Side-chain swaps in a nanobody modelled against Clostridiaceae thioredoxin

Target, thioredoxin from Clostridiaceae: MLEVNGLNFDKEVLGEGKLVVADFWASWCNPCKMLMSILSEVSEEMGEKVKFVKINVEDNPQLAQKFNVKNLPTLMVFNEGELKDMMVGFKPKPQVKSFVQKNL

Starting nanobody (numbered sequentially, not by an antibody scheme): QVQLVESGGGLVQAGGSLRLSCAASGSGVIIIFSGWYRQAPGKQRELVAAIRIAGIKKYADSVKGRFTISRDNAKNTVYLQMNSLKPGDTAVYYCNLAILYGGIVIMYWGQGTQVTVSS

All structures and outcomes were computed, and nothing was measured in the laboratory.

Step 1. G103N+M107L altered the binder's CDR3, where G103 grazed target P31 and M107 lay against target W28, V57, V69, K70 and L72. With both swaps in place, the binder was predicted to outperform the starting design, and it became the working design. L107 kept W28, K70, L72 and a backbone hydrogen bond to K70, while N103 brushed a wider patch reaching target F90. Binder F33 also reached target E58, and binder K58 formed a salt bridge with target D59. Leucine may have suited this hydrophobic site, but neither swap was tested alone.

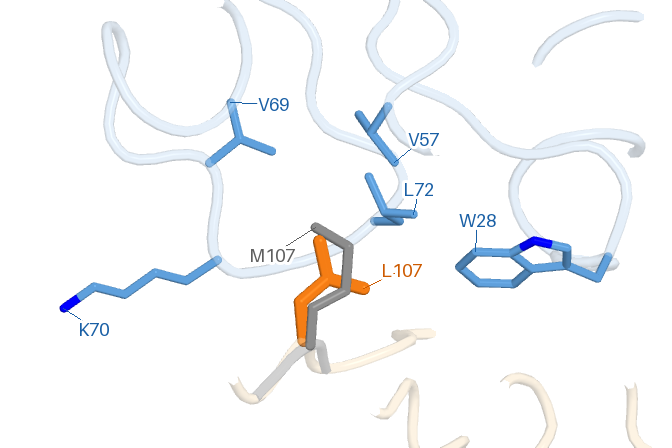
M107L beside target W28, V57, V69, K70 and L72, with the old side chain gray, the new one orange and target residues blue. In every panel, a dashed line is a polar contact in that particular model; the text follows the consensus of the predictions, so the two can differ.

Step 2. F33Y+I104V changed a CDR1 ring touching target W28 and E58 and a CDR3 residue touching target N71 and G89. The pair was judged neutral for predicted binding and was not kept. Both positions held their contacts and Y33 added a hydrogen bond to E58, but binder Y37 lost its bond to that residue's backbone, perhaps offsetting the gain.

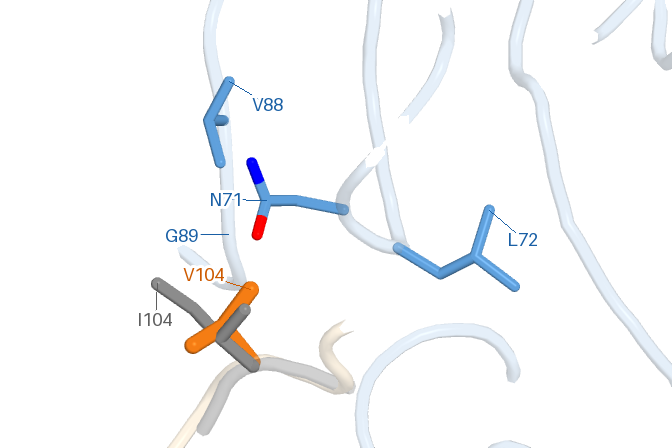
I104V with target N71, L72, V88 and G89.

Step 3. A98I+N103W enlarged two CDR3 residues: A98, which sat against target W28, and N103, which skimmed target P31 and F90. Relative to the working design, the swaps made a far poorer predicted binder. No reliable pose emerged, so crowding by either larger side chain was only a plausible explanation.

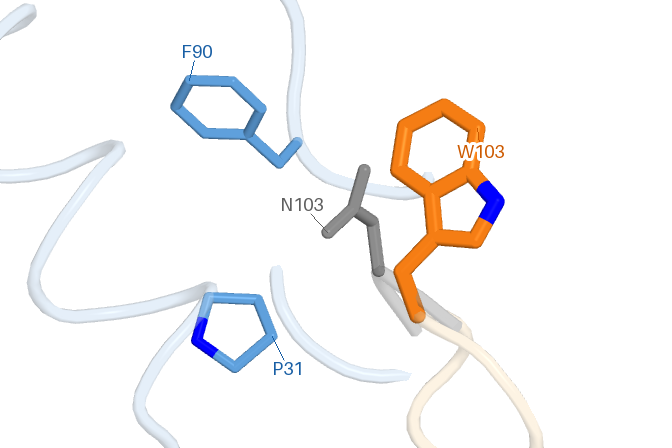
N103W laid onto the earlier design's pose, near target P31 and F90.

Step 4. F33Q+L107I replaced two binder residues that both contacted target W28. The variant was expected to bind much less avidly than the working design. Q33 retained W28 but lost target E58, and I107 retained target K70 and L72 but lost W28. Removing the ring and moving the side-chain branch nearer the backbone may each have loosened the fit.

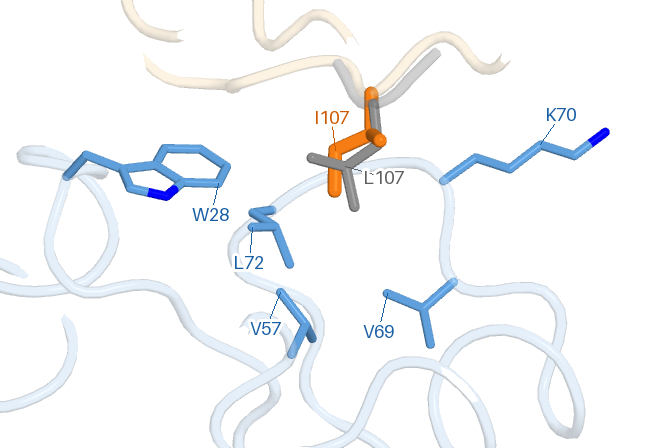
L107I with target W28, V57, V69, K70 and L72.

Step 5. F33M+V105L altered the binder's ring beside target W28 and E58, along with CDR3 V105, which touched target C29 and shared a backbone hydrogen bond with target L72. Predicted engagement of the target waned sharply. The model found no dependable pose. Leucine might have disturbed the backbone pairing, or methionine might have substituted poorly for the ring.

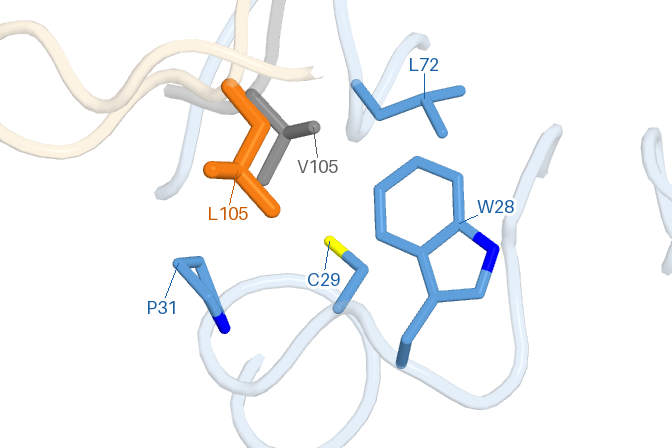
V105L with target W28, C29, P31 and L72.

Step 6. F33Y+I99E changed the binder's ring against target W28 and E58 and a CDR3 residue with no stable target contact. With these swaps, the binder outperformed the working design in the prediction and replaced it. Y33 kept the ring contacts and hydrogen-bonded to E58, whose carboxylate is a natural partner for a hydroxyl, while E99 made no lasting contact. The same bond had brought no net gain in step 2, so tyrosine could not take sole credit.

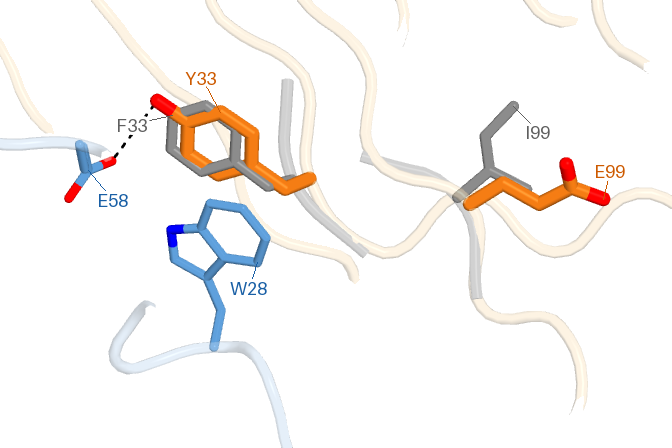
F33Y+I99E with target W28 and E58.

Step 7. G28I+I104V involved the binder's CDR1 G28, which had no persistent target contact, and its I104, which rested on target N71 and G89. The pair was rated neutral for predicted binding, and the working design stayed. I28 found no partner and V104 kept only G89, while binder N103 gained hydrogen bonds to the backbone of target F90. These small changes may have balanced out.

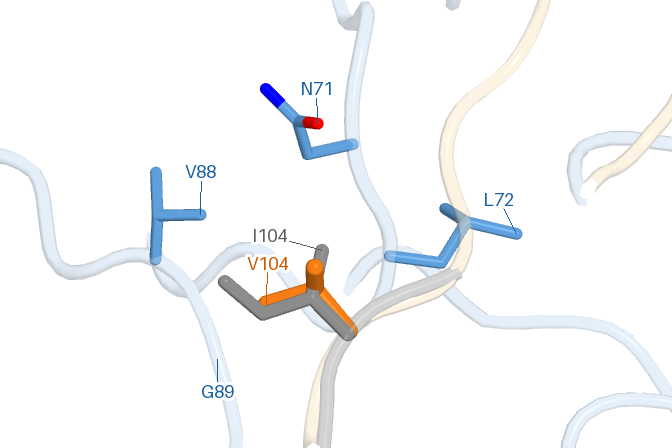
I104V beside target N71, L72, V88 and G89.

Step 8. I30L+I104V paired another CDR1 position lacking stable target contact with the same shortening beside target N71 and G89. The result was an equivalent predicted binder, which was not adopted. L30 stayed uninvolved, V104 kept only N71, and binder R52 hydrogen-bonded to target S27. Isoleucine's extra carbon at 104 appeared to matter little.

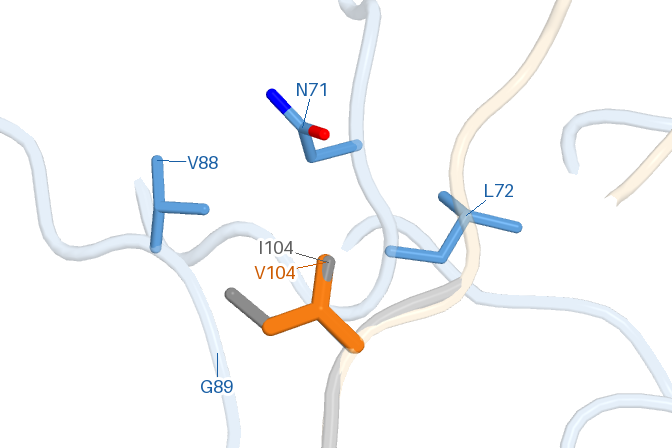
I104V near target N71, L72, V88 and G89.

Step 9. V105A+L107S shrank the binder residues resting on target C29 and on target W28, K70 and L72, respectively. This variant was expected to bind far less avidly than the working design. Both backbone hydrogen bonds survived and A105 touched W28 and C29, but S107 lost all of leucine's packing, and binder Y33 and L47 let go of target E58. Backbone pairing was apparently insufficient without nonpolar bulk around it.

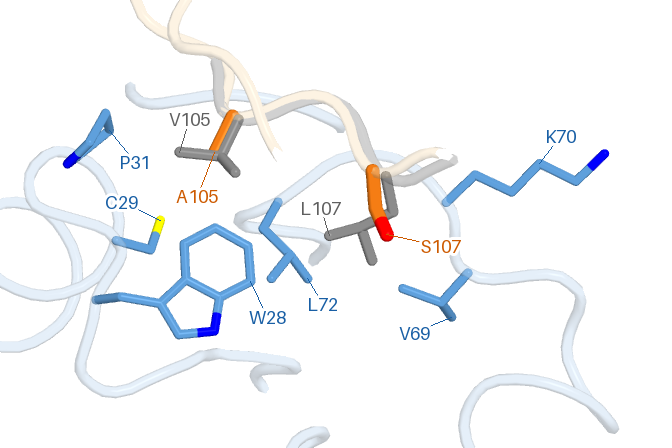
V105A+L107S with target W28, C29, P31, V69, K70 and L72.

Step 10. Y33S+V105I replaced the binder's tyrosine on target W28 and E58 and lengthened its valine on target C29. Modelled engagement of the target weakened. I105 packed against W28, C29 and L72, and binder R52 formed a salt bridge with E58, but S33 lost E58 and binder L107 lost W28. The new contacts probably did not make up for those lost.

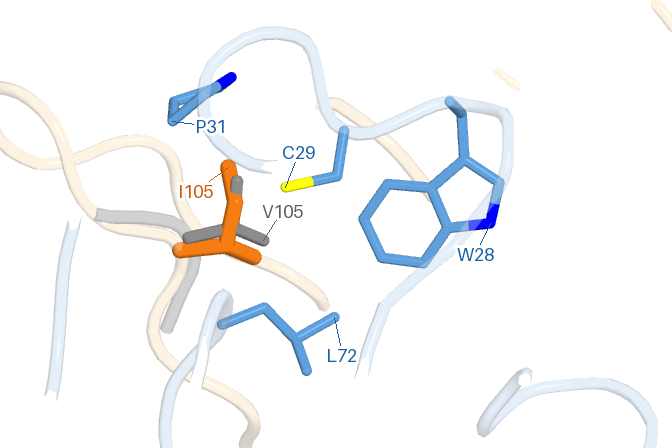
V105I with target W28, C29, P31 and L72.

Step 11. I32S+A98S put serine at two binder positions beside target W28, which CDR1 I32 grazed and A98 contacted more firmly. With both serines, the binder was predicted to underperform the working design by a wide margin. Each preserved its predecessor's contact, although binder Y33 lost its hydrogen bond to target E58 and binder L47 lost contact with it. Hydroxyls may have been unwelcome beside the largely nonpolar tryptophan ring.

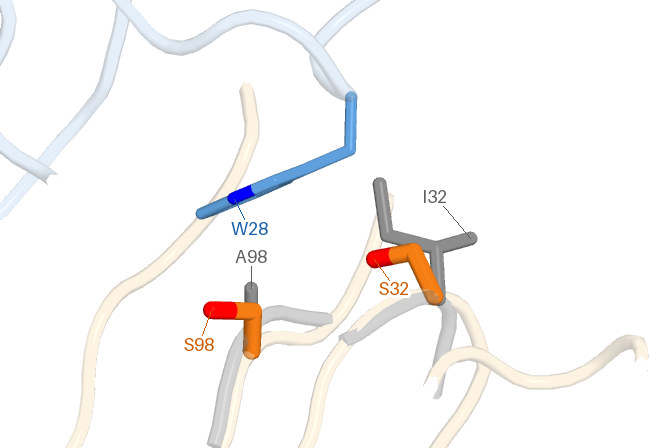
A98S and I32S with target W28.

Step 12. R52M+I104Y changed a CDR2 arginine lying on target W28 and the binder's isoleucine on target N71 and G89. The pair was judged a loss for predicted binding. M52 still touched W28, and Y104 traded G89 for target V88. Binder N103 gained bonds to target F90, but binder Y33 and L47 left target E58, suggesting an unfavorable shift in the pose.

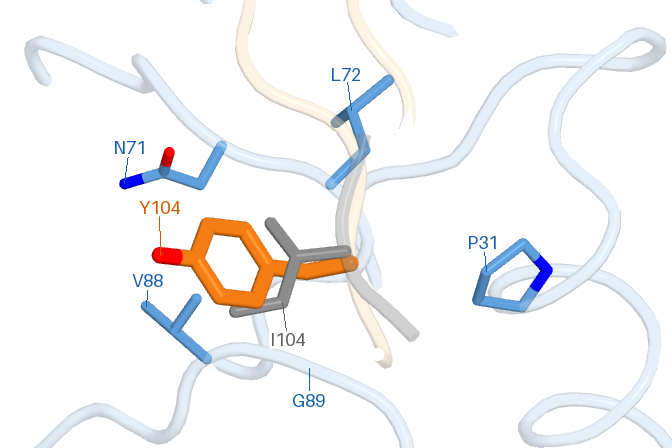
I104Y with target P31, N71, L72, V88 and G89.

Step 13. V105Q+I106E placed polar side chains in CDR3, where V105 met target C29 and L72 and I106 lightly touched target K70 and N71. Relative to the working design, this made a much poorer predicted binder. No trustworthy pose was obtained. Replacing two β-branched hydrophobic residues may have destabilized the segment that paired with the target backbone.

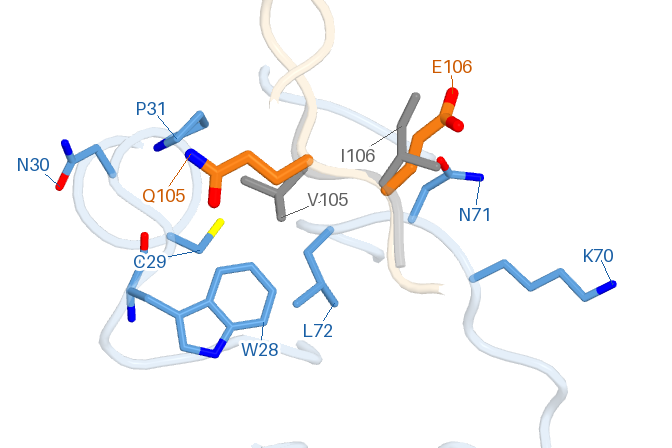
V105Q+I106E with target W28, C29, P31, K70, N71 and L72.

Step 14. I32N+N103I exchanged two lightly contacting binder residues, I32 near target W28 and N103 near target P31 and F90. The variant was expected to bind far less avidly than the working design. N32 hydrogen-bonded to the W28 backbone and I103 packed on F90, yet binder Y33 and L47 lost target E58. The new contacts may have come at the expense of that side of the interface.

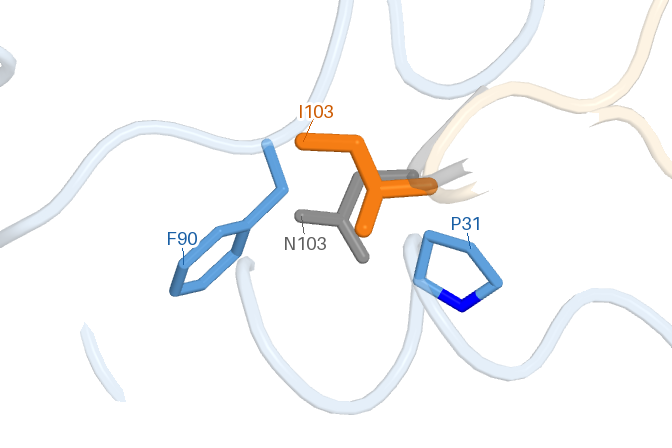
N103I with target P31 and F90.

Step 15. R52K+L100N altered the binder's arginine on target W28 and a CDR3 leucine on target P31. Computed engagement of the target declined. K52 kept W28, but N100 only grazed P31, and binder K58 lost its salt bridge to target E58. A polar amide probably covered the proline ring less well than leucine, although lysine could also have contributed.

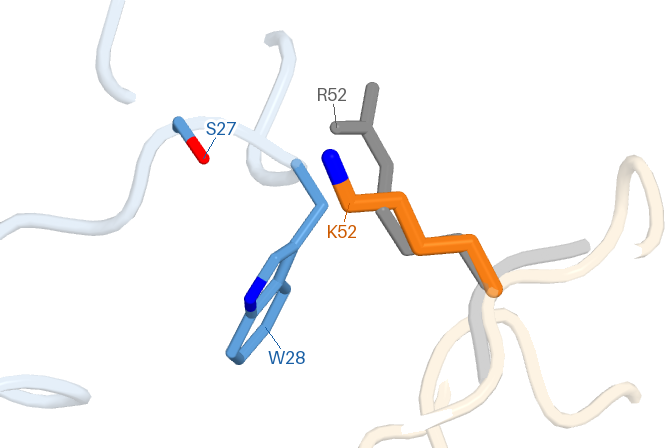
R52K with target S27 and W28.

Step 16. Y33G+L107M removed the binder's side chain on target W28 and E58 and restored methionine at the site bounded by target W28, K70 and L72. With these swaps, the binder was predicted to fall far short of the working design. G33 made no stable contact, and M107 reached target V69 but missed W28. Because methionine had supported the starting interface, the missing ring was the likelier main cause.

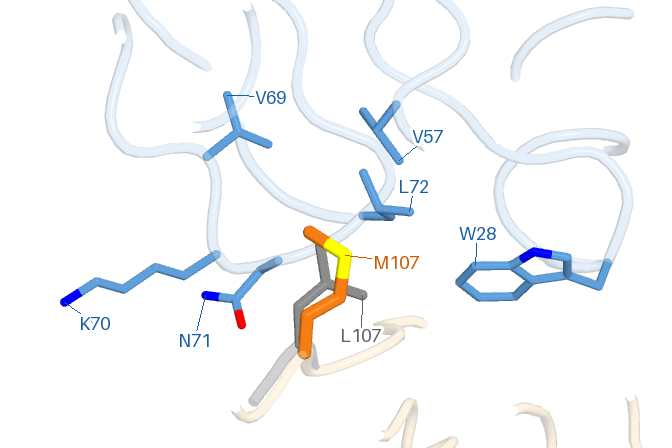
L107M with target W28, V57, V69, K70, N71 and L72.

Step 17. R52T+L107E replaced two binder residues on target W28, the second also touching target K70 and L72. The pair was rated a heavy loss for predicted binding. The model could not place the binder with confidence. Burying a carboxylate in leucine's hydrophobic site would probably be costly, and threonine may have been too short to cover W28.

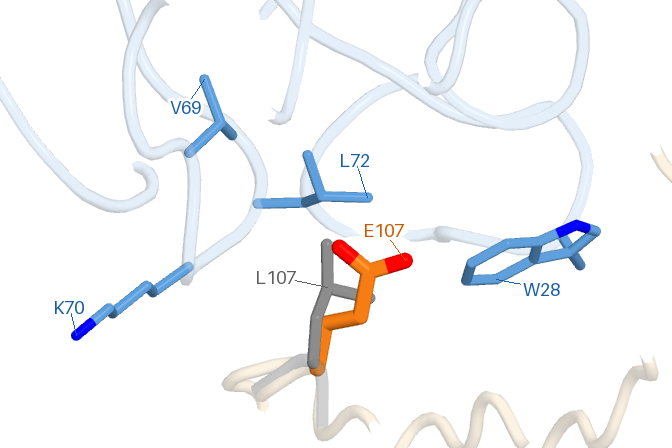
L107E laid onto the earlier design's pose, near target W28, V69, K70 and L72.

Step 18. Y33F+V105L removed the binder hydroxyl bonded to target E58 and changed the valine beside target C29 and L72. Relative to the working design, the variant was a far poorer predicted binder. Again no reliable pose emerged. F33 had been accommodated earlier, whereas both L105 variants lacked a settled pose, pointing to leucine as the likely cause.

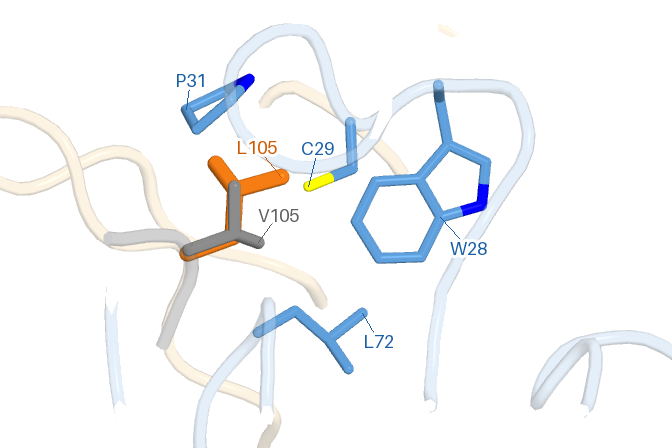
V105L beside target W28, C29, P31 and L72.

The best design overall was that of step 6, carrying F33Y+I99E+G103N+M107L. Its modelled interface was confident, and it was predicted to bind far better than the start.

Final sequence: QVQLVESGGGLVQAGGSLRLSCAASGSGVIIIYSGWYRQAPGKQRELVAAIRIAGIKKYADSVKGRFTISRDNAKNTVYLQMNSLKPGDTAVYYCNLAELYGNIVILYWGQGTQVTVSS

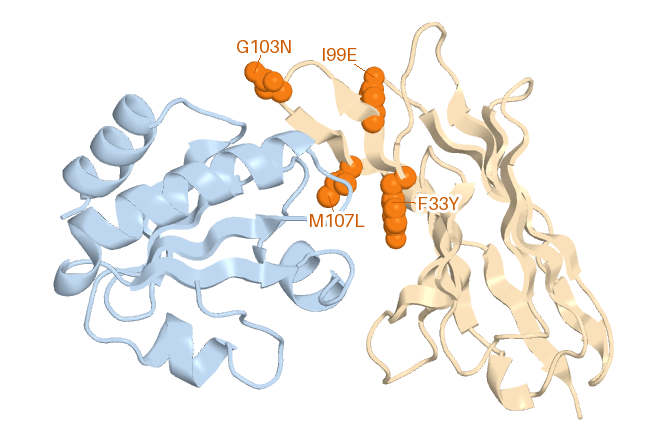
The final complex, with the target pale blue, the binder pale orange and side chains that differ from the start as orange spheres.

Although swaps were only tested in pairs, the predictions favored surrounding target W28 with an aromatic ring at binder position 33, arginine at 52, alanine at 98 and leucine at 107. They also favored pairing the CDR3 backbone with target K70 and L72, with valine at binder 105, isoleucine or valine at 104, and leucine at 100 covering target P31. Target E58 and D59 were met by a salt-bridging binder K58, with binder Y33 and L47 also holding E58. Framework Y37 and Q44 rested on target P61 and Q62.

The predictions disfavored variants with no ring at binder 33, leucine at 105, polar residues at 32, 98, 100 or 105–107, or bulky hydrophobic residues at 98 and 103. Added contacts gave no predicted advantage when the binder's hold on target W28 or E58 loosened.